The starting design is a 67-residue minibinder aimed at a GNAT family N-acetyltransferase from an Alphaproteobacteria bacterium.

Starting design: MPTDEQLEEIFSDSPDDPQGRFWFLRFLRRNPQYANPSPEQREELRRLYREGLEALAERRPAGAAAD

Target: MRATSAGGTGVIIETERLRMRAHRDDDLADLVALAGDWEIARWTGTIPHPYSETDGREWIRQVQGDHASGQPRRFAIVLKETGRLIGGVGLDGSTGDGSNEPALGYWLGRPYWRNGYGREATAAVIDYGFRSLGLKTIRAYTDPSNTASQKVLLHCGLKHVGDIELVTPTRHGERRAPLFRISRPEF

Backbone model:
């Protein structure tokens, strides 16, 4: 995995099959079509449903601004083979308590499930978080019934460390969620 | 919608958070009473934005799609 700055367009993280980059304006149609699927949005707390074209334009602008800051935390996931958007990945939130343990999240458009892309993107962003952002720990938590996402997290080296109580239930009504954590290796 | 200058005023006292800005701009579009905010309303919006960021930080499950 390699992170580079590409001519003022933001940070690029490349893997074998994926390019993670700032959103481009021409991502809009794919973003609306993919993120607008309830089967994706229902597993997130951050994708509105229904997902409008206005939502897509605004999200693209926010990610572009994030990349312009020089230390972005949100990326479009692009399949290198086609050049097309397939999802999103990011490190959300400051911990507020000084621990600097942001939460990792990702989503993939439904046609792109079951190809290992979630694992590939997640592993790359974890490495970026440790090496480029200087993070010491990254957290994640999922809906308890989202066993596919839990497997992705475990394959990427996150460990199940307990449960958390959620202020706002998941879109499936769960008020407790499994918590996963990975810490930067000591050198 | 408030002007770009007014929006930057509202956001400037809080950490930069693209997800938080995204949701707050959605809130503003649904609440037209804030379209031309007075100085008092801008102060209220700064407070509301800060509170929304704190609430959002507590609501961010990793929402991965099925593998």
């Amino acid at each position: 995995m390699r992170a580079t700055s590409a001519g003022g367009t933001g940070v690029i993280i490349e893997t074998e099959r994926l390019r993670m980059r700032a959103h481009r304006d021409d991502d809009l149609a794919d973003l609306v079509a993919l993120a607008g699927d309830w089967e994706i949005a229902r597993w997130t707390g951050t994708i509105p449903h229904p997902y409008s074209e206005t939502d897509g334009r605004e999200w693209i602008r926010q990610v572009q601004g994030d990349h312009a800051s020089g230390q972005p935390r949100r990326f479009a996931i692009v399949l290198k083979e086609t050049g097309r958007l397939i999802g999103g990945v990011g490190l959300d939130g400051s911990t507020g308590d000084g621990s600097n343990e942001p939460a990792l999240g990702y989503w993939l458009g439904r046609p792109y499930w079951r190809n290992g892309y979630g694992r590939e993107a997640t592993a790359a962003v974890i490495d970026y978080g440790f090496r480029s952002l200087g993070l010491k720990t990254i957290r994640a938590y999922t809906d308890p019934s989202n066993t596919a996402s839990q497997k992705v997290l475990l394959h990427c080296g996150l460990k199940h460390v307990g449960d958390i109580e959620l202020v706002t239930p998941t879109r499936h009504g769960e008020r407790r969620a499994p918590l996963f954590r990975i810490s930067r290796p000591e050198f | 919608m408030p002007t770009d200058e007014q929006l930057e005023e509202i956001f400037s006292d809080s950490p930069d958070d693209p997800q938080g800005r995204f949701w707050f701009l959605r809130f503003l579009r649904r609440n037209p009473q804030y379209a031309n905010p007075s100085p008092e309303q801008r102060e209220e919006l700064r407070r509301l934005y800060r509170e929304g960021l704190e609430a959002l930080a507590e609501r961010r499950p990793a929402g991965a799609a099925a593998d």

The binder's second helix lays P18, Q19, F22 and W23 across a target surface that includes T46, P48, W59 and Q62, while binder D17 and R26 form salt bridges with target R74 and D55. The end of the third helix meets target V167 and T168, and a tail, positions 60 to 67, runs past target Y141, Y106 and W113. All structures and outcomes here are computed, with no confirmation by experiment.

Does A to G at position 57 make the starting design less effective at binding the target?

Prediction: Yes, far less effective. Binder A57, in the third helix, only grazes target Y141, yet the glycine design cannot be placed reliably on the target. Glycine favors helices less than alanine does, so it may loosen the segment leading into the tail.

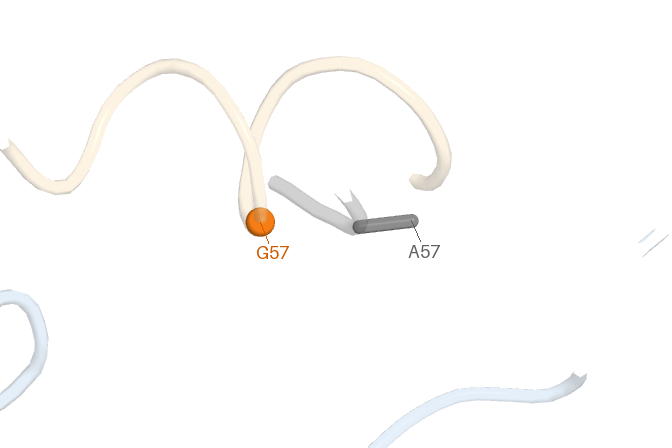
A to G at position 57, overlaid on the earlier pose, with the old side chain gray and the new residue orange; target residues, otherwise blue, are too distant to appear. Each close-up shows one of several predicted models, with close polar atoms joined by dashes; a bond that most other predictions lack is treated as absent in the text.

Is R to Q at position 60 a mutation I'd regret ordering?

Prediction: Probably; binding is expected to be much worse. Binder R60 rests against target D92 and hydrogen bonds through its backbone to target Y141. With glutamine, no dependable binding arrangement emerges, perhaps because a positive charge beside that aspartate helps locate the tail.

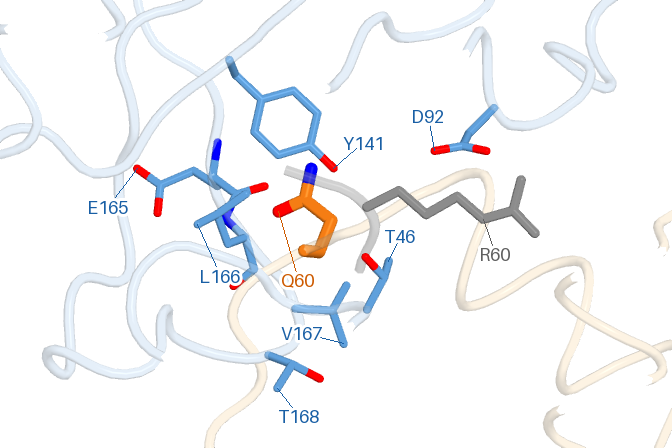
R to Q at position 60, overlaid on the earlier pose, near target D92, Y141 and V167.

Hypothetically, would Q to E at position 19 make binding worse or better?

Prediction: Far worse. Binder Q19, in the second helix, touches target T46 and W59 and hydrogen bonds to the T46 backbone. Glutamate has a similar shape but cannot donate a hydrogen bond from its side chain, and it adds a charge. Either could explain why the binder's placement becomes uncertain.

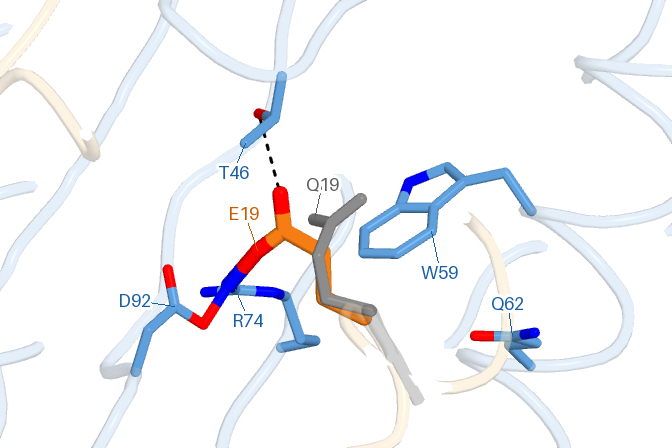
Q to E at position 19, with target T46, W59, R74 and D92.

Is D to E at position 67 a gain or a loss for binding, in your view?

Prediction: Seemingly neither. The binder's terminal aspartate only brushes the target around R114, R119, A148 and V152. The longer glutamate settles against A148 and V152 to no evident benefit, and the starting design remains the best design so far.

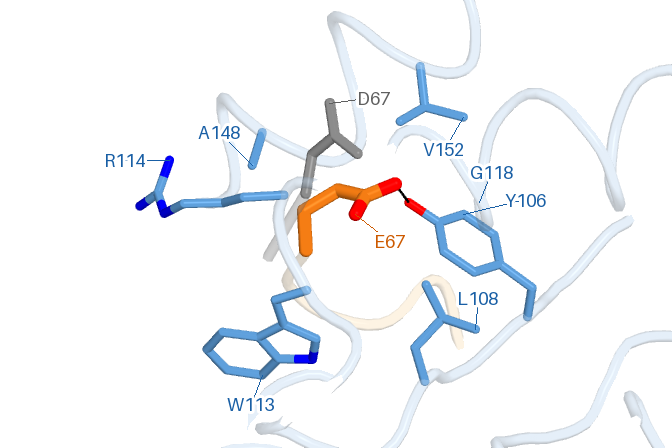
D to E at position 67, with target W113, R114, A148 and V152.

With A to V at position 64, does the binder hold the target less or more avidly than the best design so far?

Prediction: About equally avidly. Binder A64, in the tail, shares a backbone hydrogen bond with target Y106. Valine instead leans on target W43 and Y141, and the exchange appears to come out even. Alanine stays.

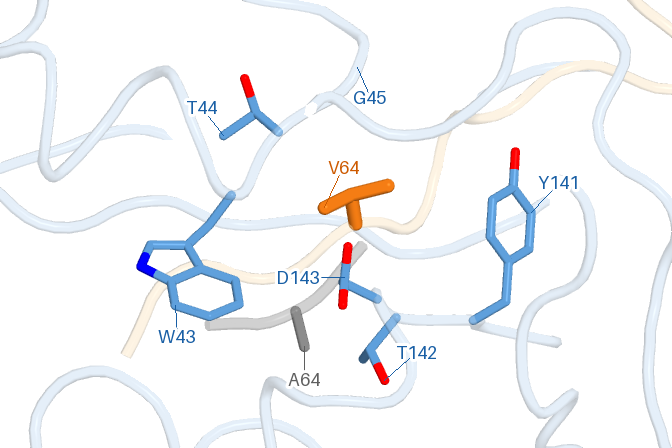
A to V at position 64, with the old binder overlaid on the new pose, near target W43, T44 and Y141.

Does A to V at position 62 render the binder less effective?

Prediction: No; about equally effective. Valine preserves this tail residue's backbone hydrogen bond with target Y141 and its contact with A140, and also reaches target Y106, T142 and L153. The extra contact brings no computed advantage, so the mutation is not kept.

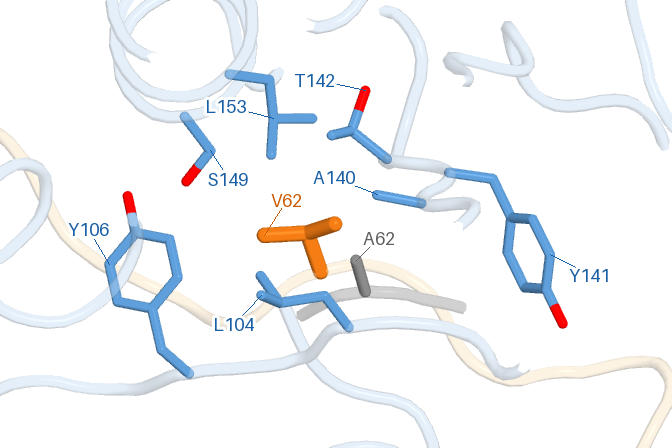
A to V at position 62, with target Y106, A140, Y141 and L153.

Would I regret ordering P to F at position 61, binding-wise?

Prediction: No, modelled binding improves greatly. Binder P61 touches target G45 and Y141. Phenylalanine keeps both and extends to target T44, T142, L166 and T170, suggesting that its ring fills a partly nonpolar pocket that proline leaves open. Removing proline may also free the backbone to adjust.

Nearby, binder R59 gives up target T168 and gains a backbone hydrogen bond with G45, while binder R60 loses its bond to target Y141. Binder Q19 gains a hydrogen bond to target T46, and binder E58 gains one to the backbone of target V167. This becomes the best design so far, and F61 is carried forward.

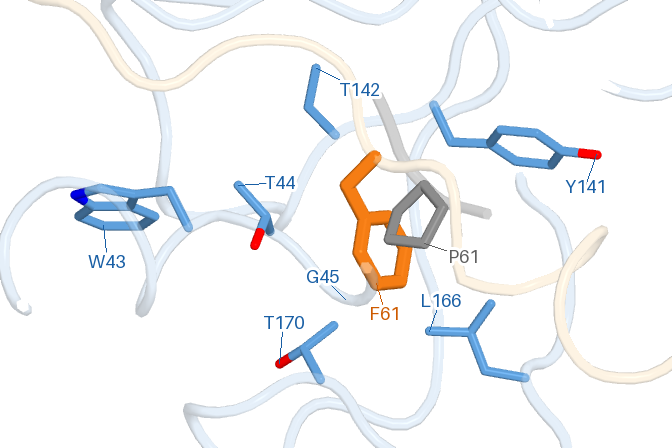
P to F at position 61, with target T44, G45, Y141, T142, L166 and T170.

Would D to N at position 16 make this new design worse at binding or better?

Prediction: Neither. Binder D16 sits in a loop near the like-charged target D66, and asparagine turns that encounter into a hydrogen bond. Binder A66 also picks up target R114, while binder R26 loses some contact with target D55. The changes may be too peripheral to matter, or may cancel. Aspartate stays.

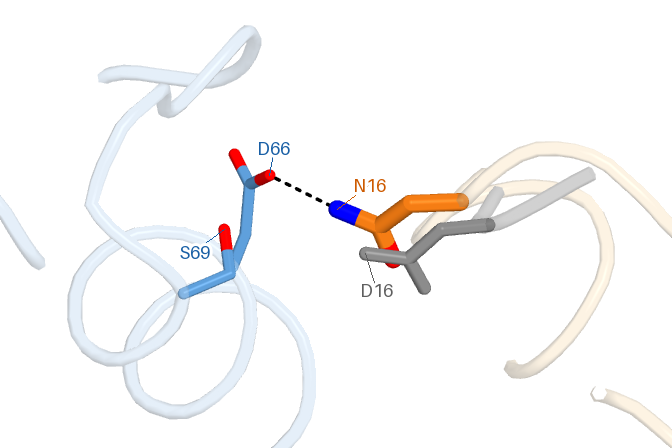
D to N at position 16, with target D66 and S69.

Would you call A to E at position 62 a gain or a loss for binding?

Prediction: Seemingly a loss. Binder A62 now touches target L153 and hydrogen bonds through its backbone to Y141 and S149. Glutamate leaves these for target T44, G105 and a hydrogen bond to T46. Binder F61 loses target L166 and binder R59 loses its backbone pairing with target G45, despite new binder contacts with target T168 and Y106. Since valine was tolerated in the starting design, charge or length is the likelier problem.

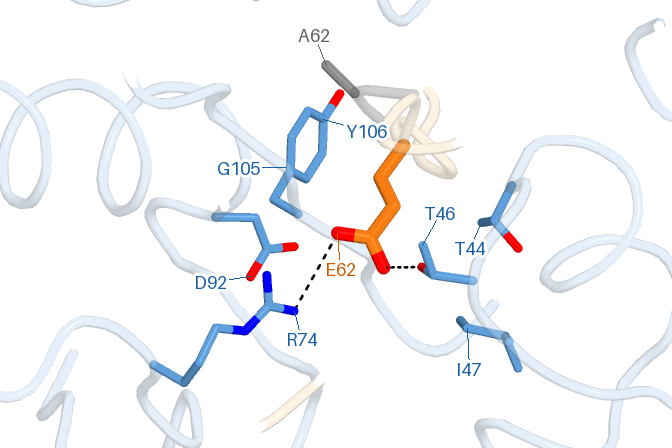
A to E at position 62, with target T44, T46, G105 and Y106.

Does A to L at position 64 give a design that binds less or more avidly than the best design so far?

Prediction: Much less avidly. Binder A64 now nestles against target I40 and W107, with backbone hydrogen bonds to Y106, L108 and W113. Leucine adds contact with target W43 and T44 but forfeits the L108 and W113 bonds. Binder Q19, R60 and A62 also lose interactions with target T46, A103 and S149, respectively. Valine was neutral before F61 arrived, so bulk may be costly only at leucine's size, or once the tail is seated this closely.

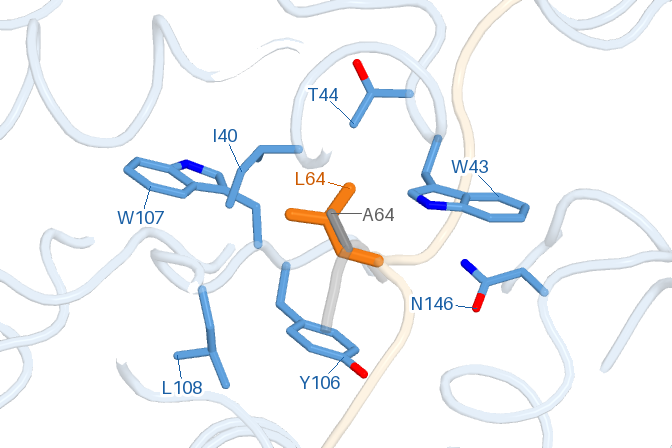
A to L at position 64, with target I40, W43, Y106, W107 and L108.

Does R to S at position 60 leave the binder less effective at binding?

Prediction: Yes, less effective. Binder R60 lies against target D92 and A103. Serine hydrogen bonds to D92 but no longer reaches A103. Although binder A62 gains contact with target Y106, binder A64 and Q19 lose hydrogen bonds to target Y106 and T46. Together with the glutamine result, this suggests that arginine's length and charge both suit the site.

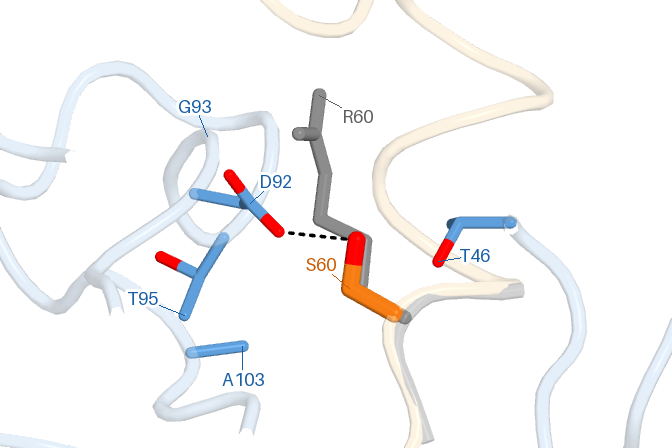
R to S at position 60, with target D92, G93 and A103.

Is L to I at position 25 something I'd regret ordering?

Prediction: No, it improves computed binding. Both side chains rest on target E58 from the second helix, but with isoleucine, binder R29, one turn along, gains a salt bridge to that glutamate. The different branching may give the charged pair room to meet. I25 joins F61 in the best design so far.

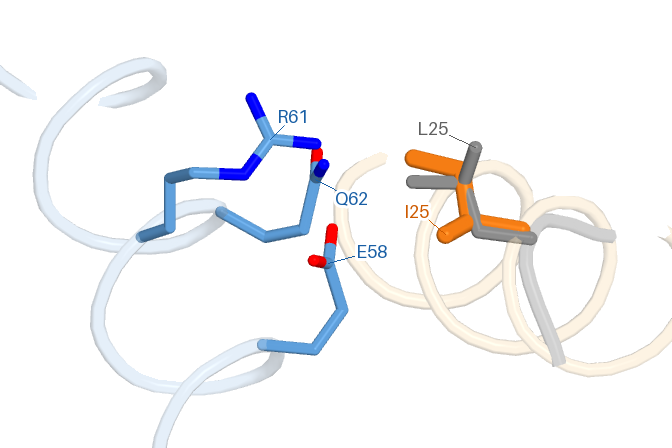
L to I at position 25, with target E58, R61 and Q62.

Suppose the mutation is W to I at position 23: is binding worse or better?

Prediction: Much worse. Binder W23 covers target T46 and P48 and hydrogen bonds to the T46 backbone. Isoleucine offers neither the broad ring nor its NH donor, which plausibly explains why no trustworthy complex is found.

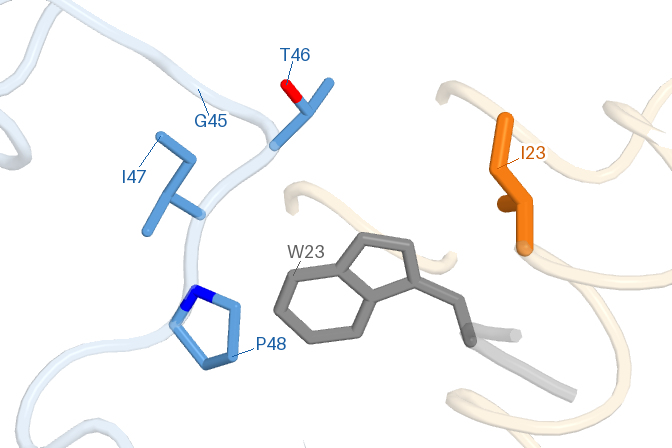
W to I at position 23, overlaid on the earlier pose, near target T46, I47 and P48.

In your view, is G to E at position 63 a gain or a loss for binding?

Prediction: Seemingly a large loss. Binder G63 makes backbone hydrogen bonds to target Y106 and N146. Glutamate keeps the first, trades the second for S149, and presses against target T44 and W107. Binder F61 loses target T44, binder A64 loses target I40 and its bond to Y106, and binder D17 ends up near the like-charged target D92. The added side chain appears to displace its neighbors.

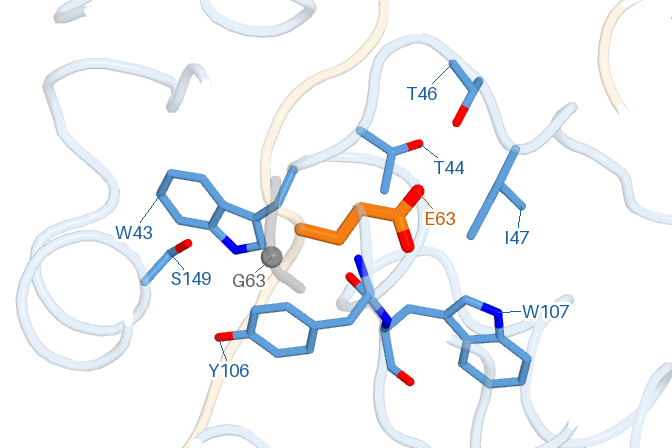
G to E at position 63, with target T44, Y106, W107 and S149.

With F61 and I25 in place, does D to E at position 67 make the binder hold on less or more avidly?

Prediction: About equally avidly. Binder D67 now hydrogen bonds to the backbone of target G116, Y117 and G118, touches V152, and forms a salt bridge with R119. Glutamate retains only the salt bridge, and the contacts do not explain why this costs so little. Aspartate stays.

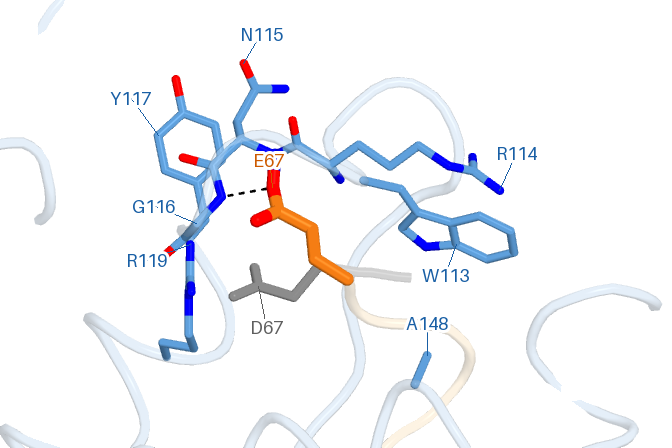
D to E at position 67, with target G116, Y117 and R119.

The best design overall carries P to F at position 61 and L to I at position 25. Its interface is confidently modelled, and it is predicted to bind far better than the starting design.

Final design: MPTDEQLEEIFSDSPDDPQGRFWFIRFLRRNPQYANPSPEQREELRRLYREGLEALAERRFAGAAAD

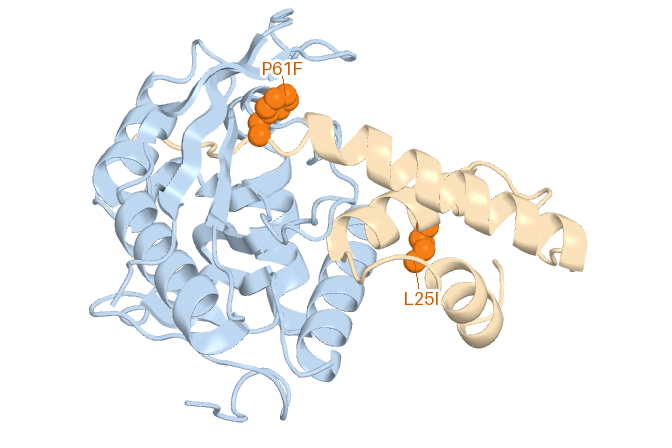
The final complex, with the target pale blue, the binder pale orange, and binder I25 and F61 as orange spheres.

The predictions favor a binder that grips this target with both a helix and a tail. On the helix, they favor hydrogen bond donors at Q19 and W23, facing target T46, with tryptophan's ring also covering target P48. Binder P18, F22 and R26 line this face too, though no mutation tests them. Isoleucine is preferred at position 25, alongside the salt bridge from binder R29 to target E58.

In the tail, the predictions favor arginine at position 60 beside target D92 and a large aromatic side chain at 61, the source of the greatest gain. Small residues at 62 to 64 appear to let the backbone pair with target Y141, Y106 and L108. Position 67 accepts either acidic residue, and position 16 takes aspartate or asparagine. The changes to avoid are glutamate at 19, 62 or 63, leucine at 64, glycine at 57, and the loss of W23 or R60.